Engineer: The target is a DUF1413 domain-containing protein from Eubacteriales.

Target sequence: MDLLSRAIGRLETLDSNTQFILEDLFTSKEWSNLQNLNQTYSLGRSFKKVVDLNVLSVEALPDNGGTQRYKKI

Starting nanobody: QLQLVETGGGLVKPGGSLRLSCVVSGFTVGDNYMAWVRQAPGKELEWVSSILASYGGTFYEDSVKGRFTISTDNAKNTLYLQMSSLKPEDTAVYYCARPEVYPDDNVSLHWGQGTQVTVSS

The predicted pose of the binder on its target:
């Protein structure tokens, strides 16, 4: 299963106005595995680009200098 | 190569119904995130509805909930949008769309030529 599709499936279960970061869409074990495979940066870039296409029910929140935050719409 | 072809648009009076179809080749509709998006004249692209069949989920923008139904037919590799209780504000070109991620983490949107829906008295 495509990692991006998994993230999309998980975000669609969130209530409207829920704020989250990409890591929140995965279990701790899944996220650790992605870290061990050096895949979290790549997934983060891809996810943000899809959000910016306006094809998801998600809004990117303003940059605060840390990890990119999102809001479920 | 990848091809998405939207059909089923037309002119309809307020309160009317239409069913849009998107025939897909080059990938399996049921294995991918698929979306209907629309663009009204002079406006930006707006997400309408999406389906991720592997998670059993269908999702709708608030203004179309209860009026639109997204579905797939994997035997025909076709995505549908059943629209009812149509309003003038639903007037737009409707596209079926699939985001694609490339090896360099670039993303593009695959979409068809669109089908015009016009809701007018």
């Amino acid at each position: 299963m495509d990692l991006l599709s998994r993230a999309i499936g998980r975000l669609e279960t969130l209530d409207s106005n829920t704020q989250f970061i990409l890591e929140d869409l995965f279990t701790s074990k899944e996220w650790s595995n992605l870290q061990n495979l050096n895949q979290t940066y790549s997934l983060g870039r891809s996810f943000k680009k899809v959000v910016d296409l306006n094809v998801l029910s998600v809004e990117a929140l303003p940059d605060n200098g840390g990890t990119q935050r999102y809001k479920k719409i | 190569q990848l091809q998405l072809v939207e059909t089923g648009g037309g002119l309809v009076k307020p309160g009317g119904s239409l069913r849009l179809s998107c025939v897909v080749s080059g990938f399996t509709v049921g294995d991918n995130y698929m979306a209907w998006v629309r663009q009204a004249p002079g406006k930006e692209l707006e997400w309408v509805s999406s389906i991720l069949a592997s998670y059993g989920g269908t999702f709708y923008e608030d203004s179309v909930k209860g009026r639109f139904t997204i579905s797939t037919d994997n035997a025909k590799n076709t995505l549908y949008l059943q629209m009812s209780s149509l309003k003038p504000e639903d007037t737009a070109v409707y596209y079926c769309a699939r985001p694609e991620v490339y090896p360099d983490d670039n993303v593009s949107l695959h979409w068809g030529q669109g089908t015009q829906v016009t809701v007018s008295s």

Analyst: Every structure and outcome here is predicted, and none is measured.

Engineer: Numbering each chain sequentially, what do the binder replacements G57A in CDR2 and P99L in CDR3 do?

Analyst: The start has no reliable pose, so its contacts are unknown. Predicted affinity rises sharply, and this becomes the working design. A57 rests against target E12, and L99 against target V50. Added packing or altered loop shape could explain the gain, but neither replacement is isolated.

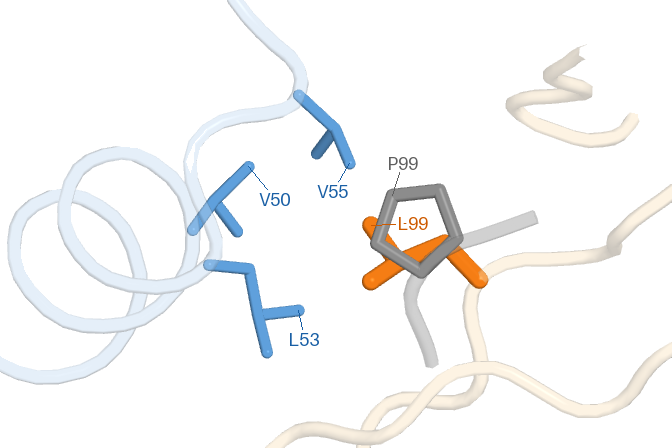
P99L near target V50, L53 and V55, with the old side chain gray, the new one orange and target residues blue. Dashes in these pictures mark polar contacts in a single prediction; the text goes by what most predictions agree on, which may be fewer bonds.

Engineer: What about Y33R, D104S and S108V?

Analyst: Y33, in CDR1, packs against target I8, V55 and L56 and hydrogen-bonds to the V55 backbone. In CDR3, D104 makes a backbone hydrogen bond to target R45, and S108 grazes target L53. The design scores far below the working design and has no dependable pose. Putting arginine's charge among hydrophobic residues is one plausible cause.

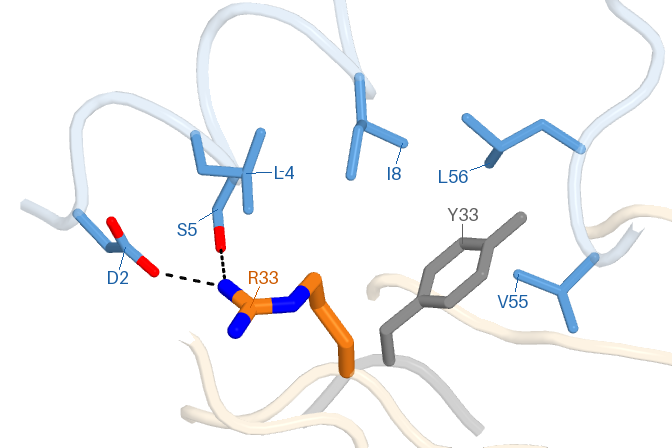
Y33R beside target I8, V55 and L56.

Engineer: And S50W with L109Y?

Analyst: S50, in CDR2, hydrogen-bonds to the backbone of target V55, which L109 in CDR3 also touches. Predicted affinity falls steeply. No clear binding mode remains, perhaps because the larger rings crowd that valine.

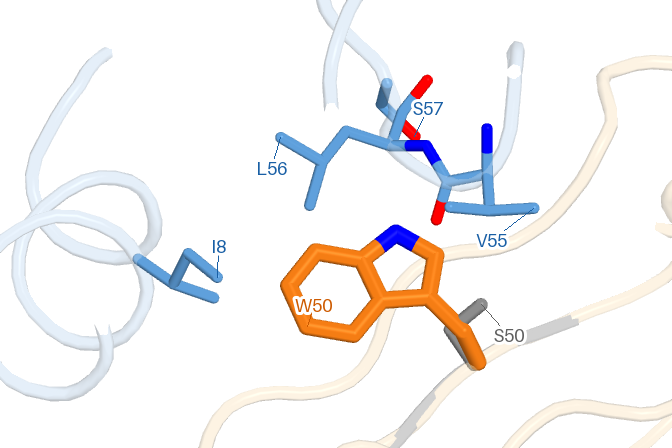
S50W, laid onto the earlier pose, near target I8, V55, L56 and S57.

Engineer: How do S50G and V107G fare?

Analyst: S50 supplies that hydrogen bond, while V107 in CDR3 lies against target K49, V50 and L53. They score far below the working design. G50 makes no lasting contact, G107 only brushes target K49 and L53, and binder D105 loses target S42. The glycines probably sacrifice contact and loosen the loops.

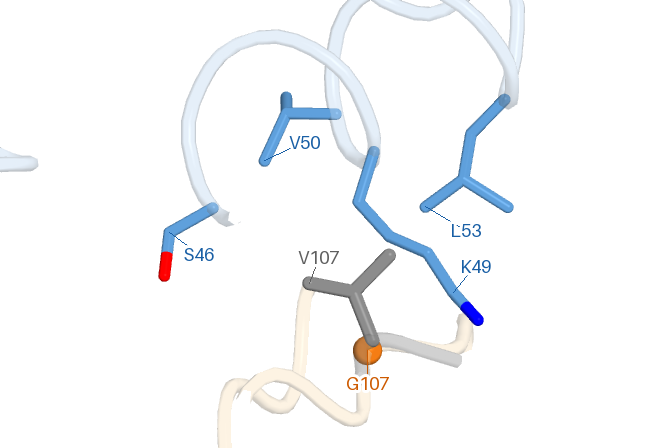
V107G beside target K49, V50 and L53.

Engineer: What happens with Y33F and S50R?

Analyst: Both old residues hydrogen-bond to the target V55 backbone, and Y33 adds hydrophobic packing. There is a large fall in predicted affinity, and the pose becomes uncertain. Lost hydrogen bonds or arginine's bulk and charge could be responsible.

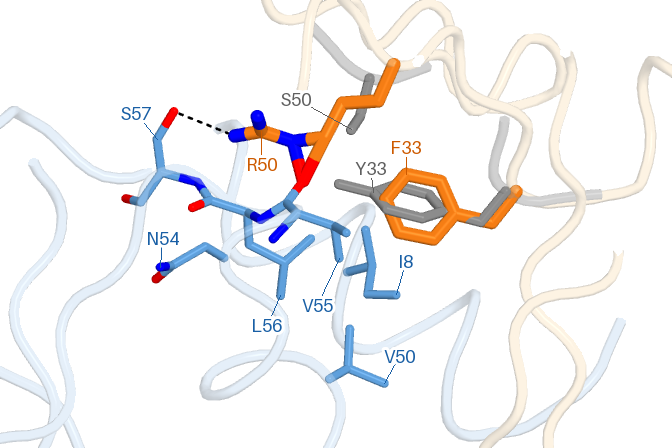
Y33F and S50R near target I8, V55 and L56.

Engineer: And D31T, Y33F and F59Y together?

Analyst: D31, in CDR1, has no stable contact. Y33 covers target I8, V55 and L56, and F59 in CDR2 covers target I8, L11 and L56. Predicted affinity rises, making this the working design.

T31 stays out of contact, and F33 keeps the packing. Y59 hydrogen-bonds to the backbones of target I8 and E12 and touches L11, E12 and L56. Binder L109 gains target L53, while binder T58 loses its backbone bond to target E12. The credit cannot be divided, but the hydroxyl at binder 33 looks dispensable, which casts suspicion on S50R in the previous design.

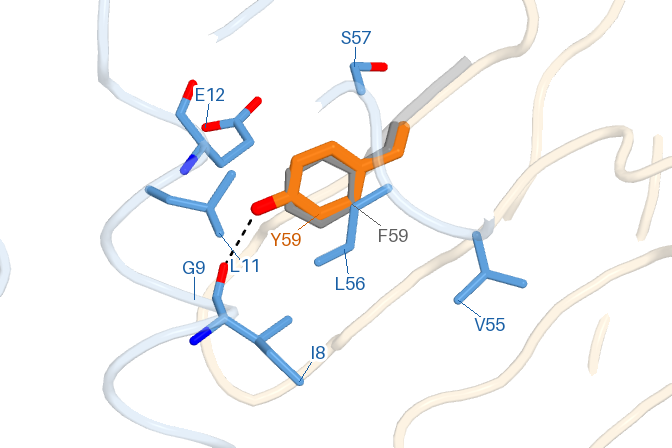
F59Y beside target I8, L11, E12 and L56.

Engineer: From there, what do Y59K and L99Y do?

Analyst: Y59 has the contacts just described, and L99 touches target V50. This scores far below the working design, with no trustworthy pose. Lysine may suit the ring's largely nonpolar site poorly, and tyrosine may be too big at binder 99.

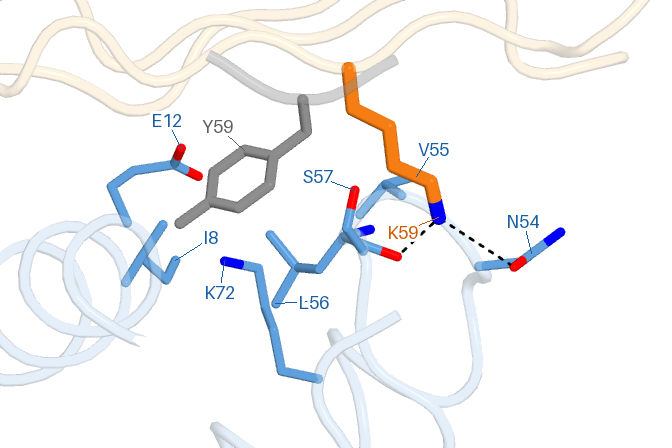
Y59K near target I8, E12 and L56.

Engineer: What about Y55E and N106D?

Analyst: Y55, in CDR2, spans target M1, S5, R6 and G9, and N106 in CDR3 hydrogen-bonds to target K49. Predicted affinity falls sharply. D106 forms a salt bridge with that lysine, but E55 sits by target D2, and binder A57, V101 and L109 each lose packing. Repulsion between the acids and loss of the ring probably outweigh any benefit from the bridge.

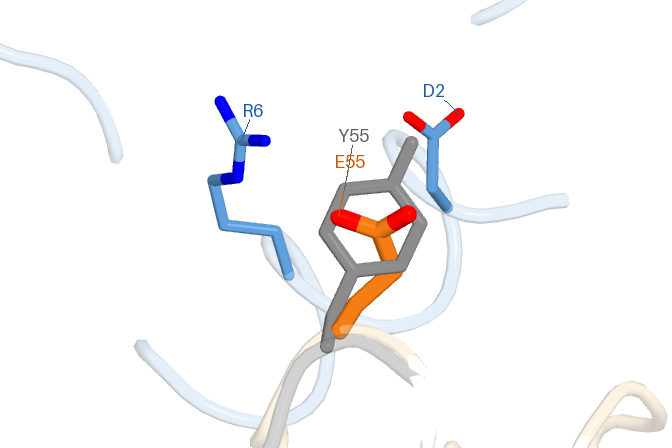
Y55E near target D2 and R6, with the old binder laid onto the new pose.

Engineer: Suppose Y55E comes with D105G.

Analyst: Y55 covers the same patch. D105, in CDR3, salt-bridges target R45, hydrogen-bonds to S42 and touches S46. The pair scores far below the working design and cannot be placed reliably, plausibly because two separate anchors go at once.

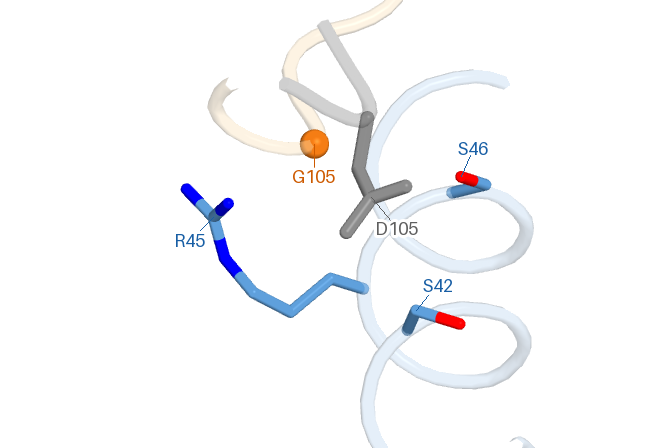
D105G beside target S42, R45 and S46.

Engineer: How about S54N, V107S and S108I?

Analyst: S54, in CDR2, skims target M1, S108 skims target L53, and V107 packs against target K49, V50 and L53. Predicted affinity falls a long way, leaving no convincing pose. Valine has the most contact to lose, though the other replacements may contribute.

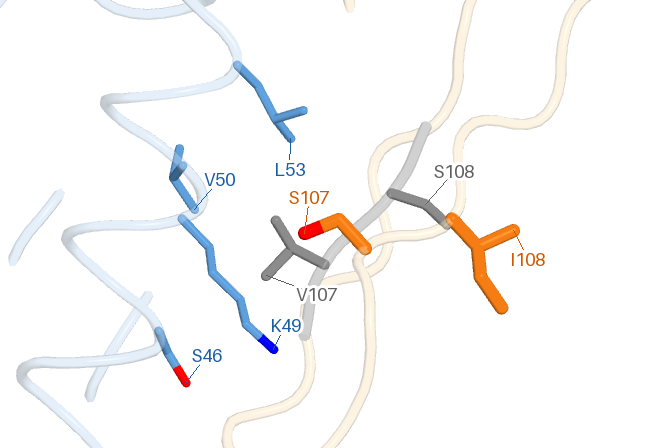
V107S and S108I near target K49, V50 and L53.

Engineer: And Y55E with V107Q?

Analyst: Y55 lies on the target's first helix, and V107 on the helix carrying target V50. The result scores far below the working design, with its placement unresolved. Polar side chains likely substitute poorly for the packing at these sites.

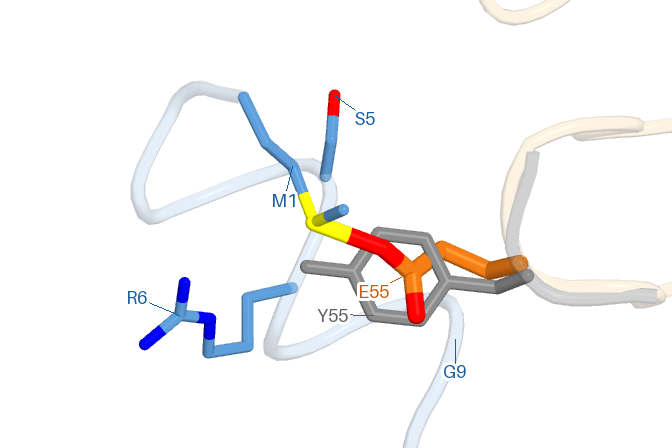
Y55E near target M1, S5, R6 and G9.

Engineer: What do F33W and A57N give?

Analyst: F33 contacts target I8, V55 and L56, while A57 sits against target G9 and E12. Predicted affinity falls heavily. There is no reliable pose to inspect, but both side chains grow, so crowding is possible.

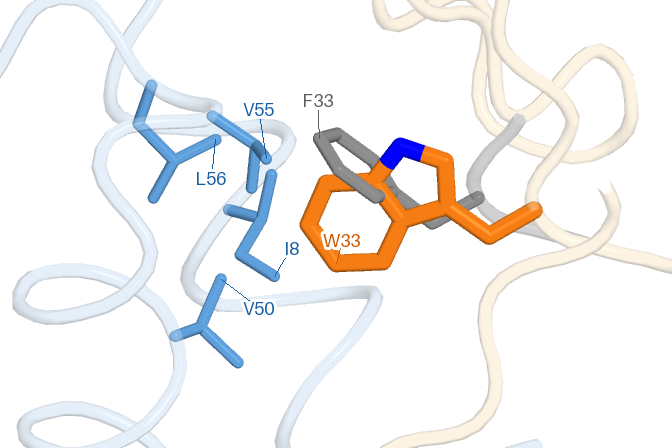
F33W beside target I8, V55 and L56.

Engineer: What about F33L and Y59F?

Analyst: F33 occupies that hydrophobic patch, and Y59 bonds to the backbones of target I8 and E12. This scores above the working design and takes its place. L33 touches target I8 and L56, and F59 again covers target I8, L11 and L56. Binder T58 regains its bond to target E12, although binder Y55 loses target M1 and binder A57 loses target E12. Leucine may fit more easily, or the restored bond may matter.

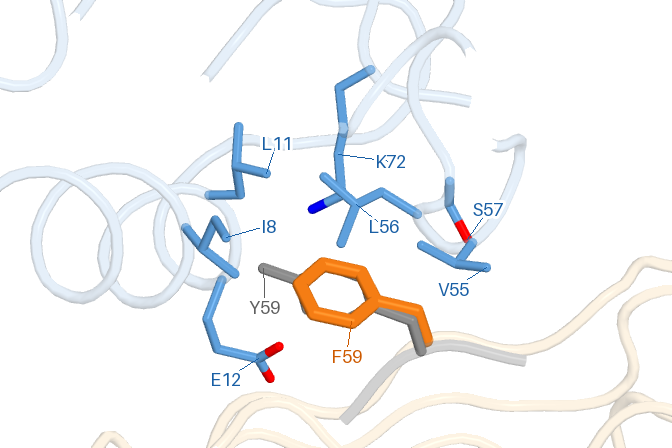
Y59F beside target I8, L11, E12 and L56.

Engineer: And F59Y with N106D?

Analyst: F59 has that nonpolar packing, and N106 hydrogen-bonds to target K49. Predicted affinity falls. Yet Y59 recovers its backbone bonds, D106 salt-bridges target K49, and binder Y55 and A57 regain their lost packing. The contacts do not explain the result, though the cost of stripping water from polar groups might.

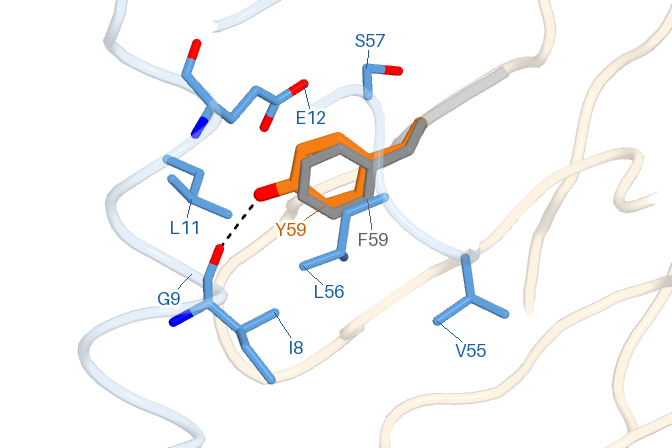
F59Y near target I8, L11, E12 and L56.

Engineer: How do F59M and V107S compare?

Analyst: F59 rests on target I8, L11 and L56, and V107 on target K49, V50 and L53. The design scores far below the working design. M59 reaches target L56 and S57 but leaves I8 and L11, while S107 only grazes valine's former partners. Thinner hydrophobic packing is the likely cause.

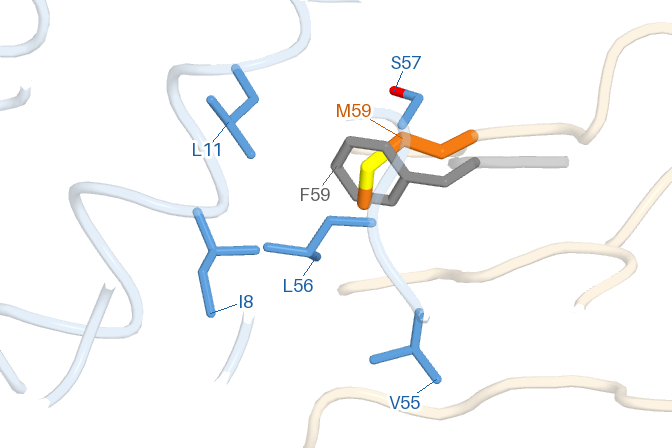
F59M beside target I8, L11, L56 and S57.

Engineer: And F59M with N106Y?

Analyst: F59 starts with the same packing, and N106 with its bond to target K49. Predicted affinity falls. M59 again shifts to target L56 and S57, and Y106 scarcely reaches target K49. New bonds from binder D105 to target S46 and K49 apparently do not compensate. The smaller fall suggests that V107S accounts for part of the previous loss.

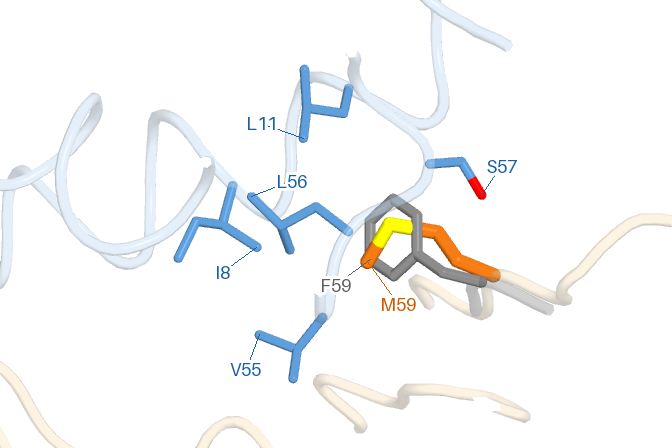
F59M near target I8, L11, L56 and S57.

Engineer: Which design ranks highest overall?

Analyst: The one made by F33L and Y59F, which scores far above the start and has a confidently predicted interface. Relative to the start, it carries D31T, Y33L, G57A and P99L.

Its sequence: QLQLVETGGGLVKPGGSLRLSCVVSGFTVGTNLMAWVRQAPGKELEWVSSILASYGATFYEDSVKGRFTISTDNAKNTLYLQMSSLKPEDTAVYYCARLEVYPDDNVSLHWGQGTQVTVSS

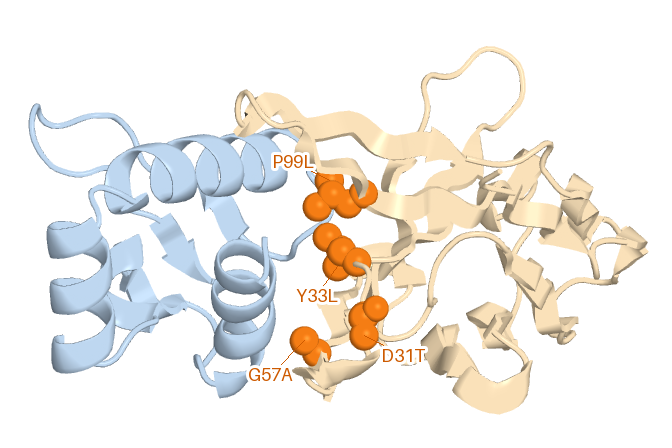
The final complex, with the target pale blue, the binder pale orange and side chains that differ from the start as orange spheres.

Engineer: What does this target want from a binder?

Analyst: The predictions favor well-fitted hydrophobic side chains: binder L33 and F59 on target I8 and L56, with framework W47 alongside, and binder L99, V107 and L109 across target V50, L53 and V55. Binder L52, aromatic Y55, small A57 and V101 cover the target's first helix.

They also favor keeping particular polar contacts: small binder S50 to the target V55 backbone, acidic D105 to target S42 and R45, and neutral N106 to target K49. Binder T58, Y60 and D104 add backbone hydrogen bonds.

Because the replacements come in groups, advice on single positions is inference. On the binder, the predictions discourage arginine or tryptophan at 33 and 50, glycine at 50 and 105, glutamate at 55, lysine or methionine at 59, larger residues at 57 and 99, and glycine or polar residues at 107. An extra hydrogen bond or salt bridge does not guarantee higher predicted affinity.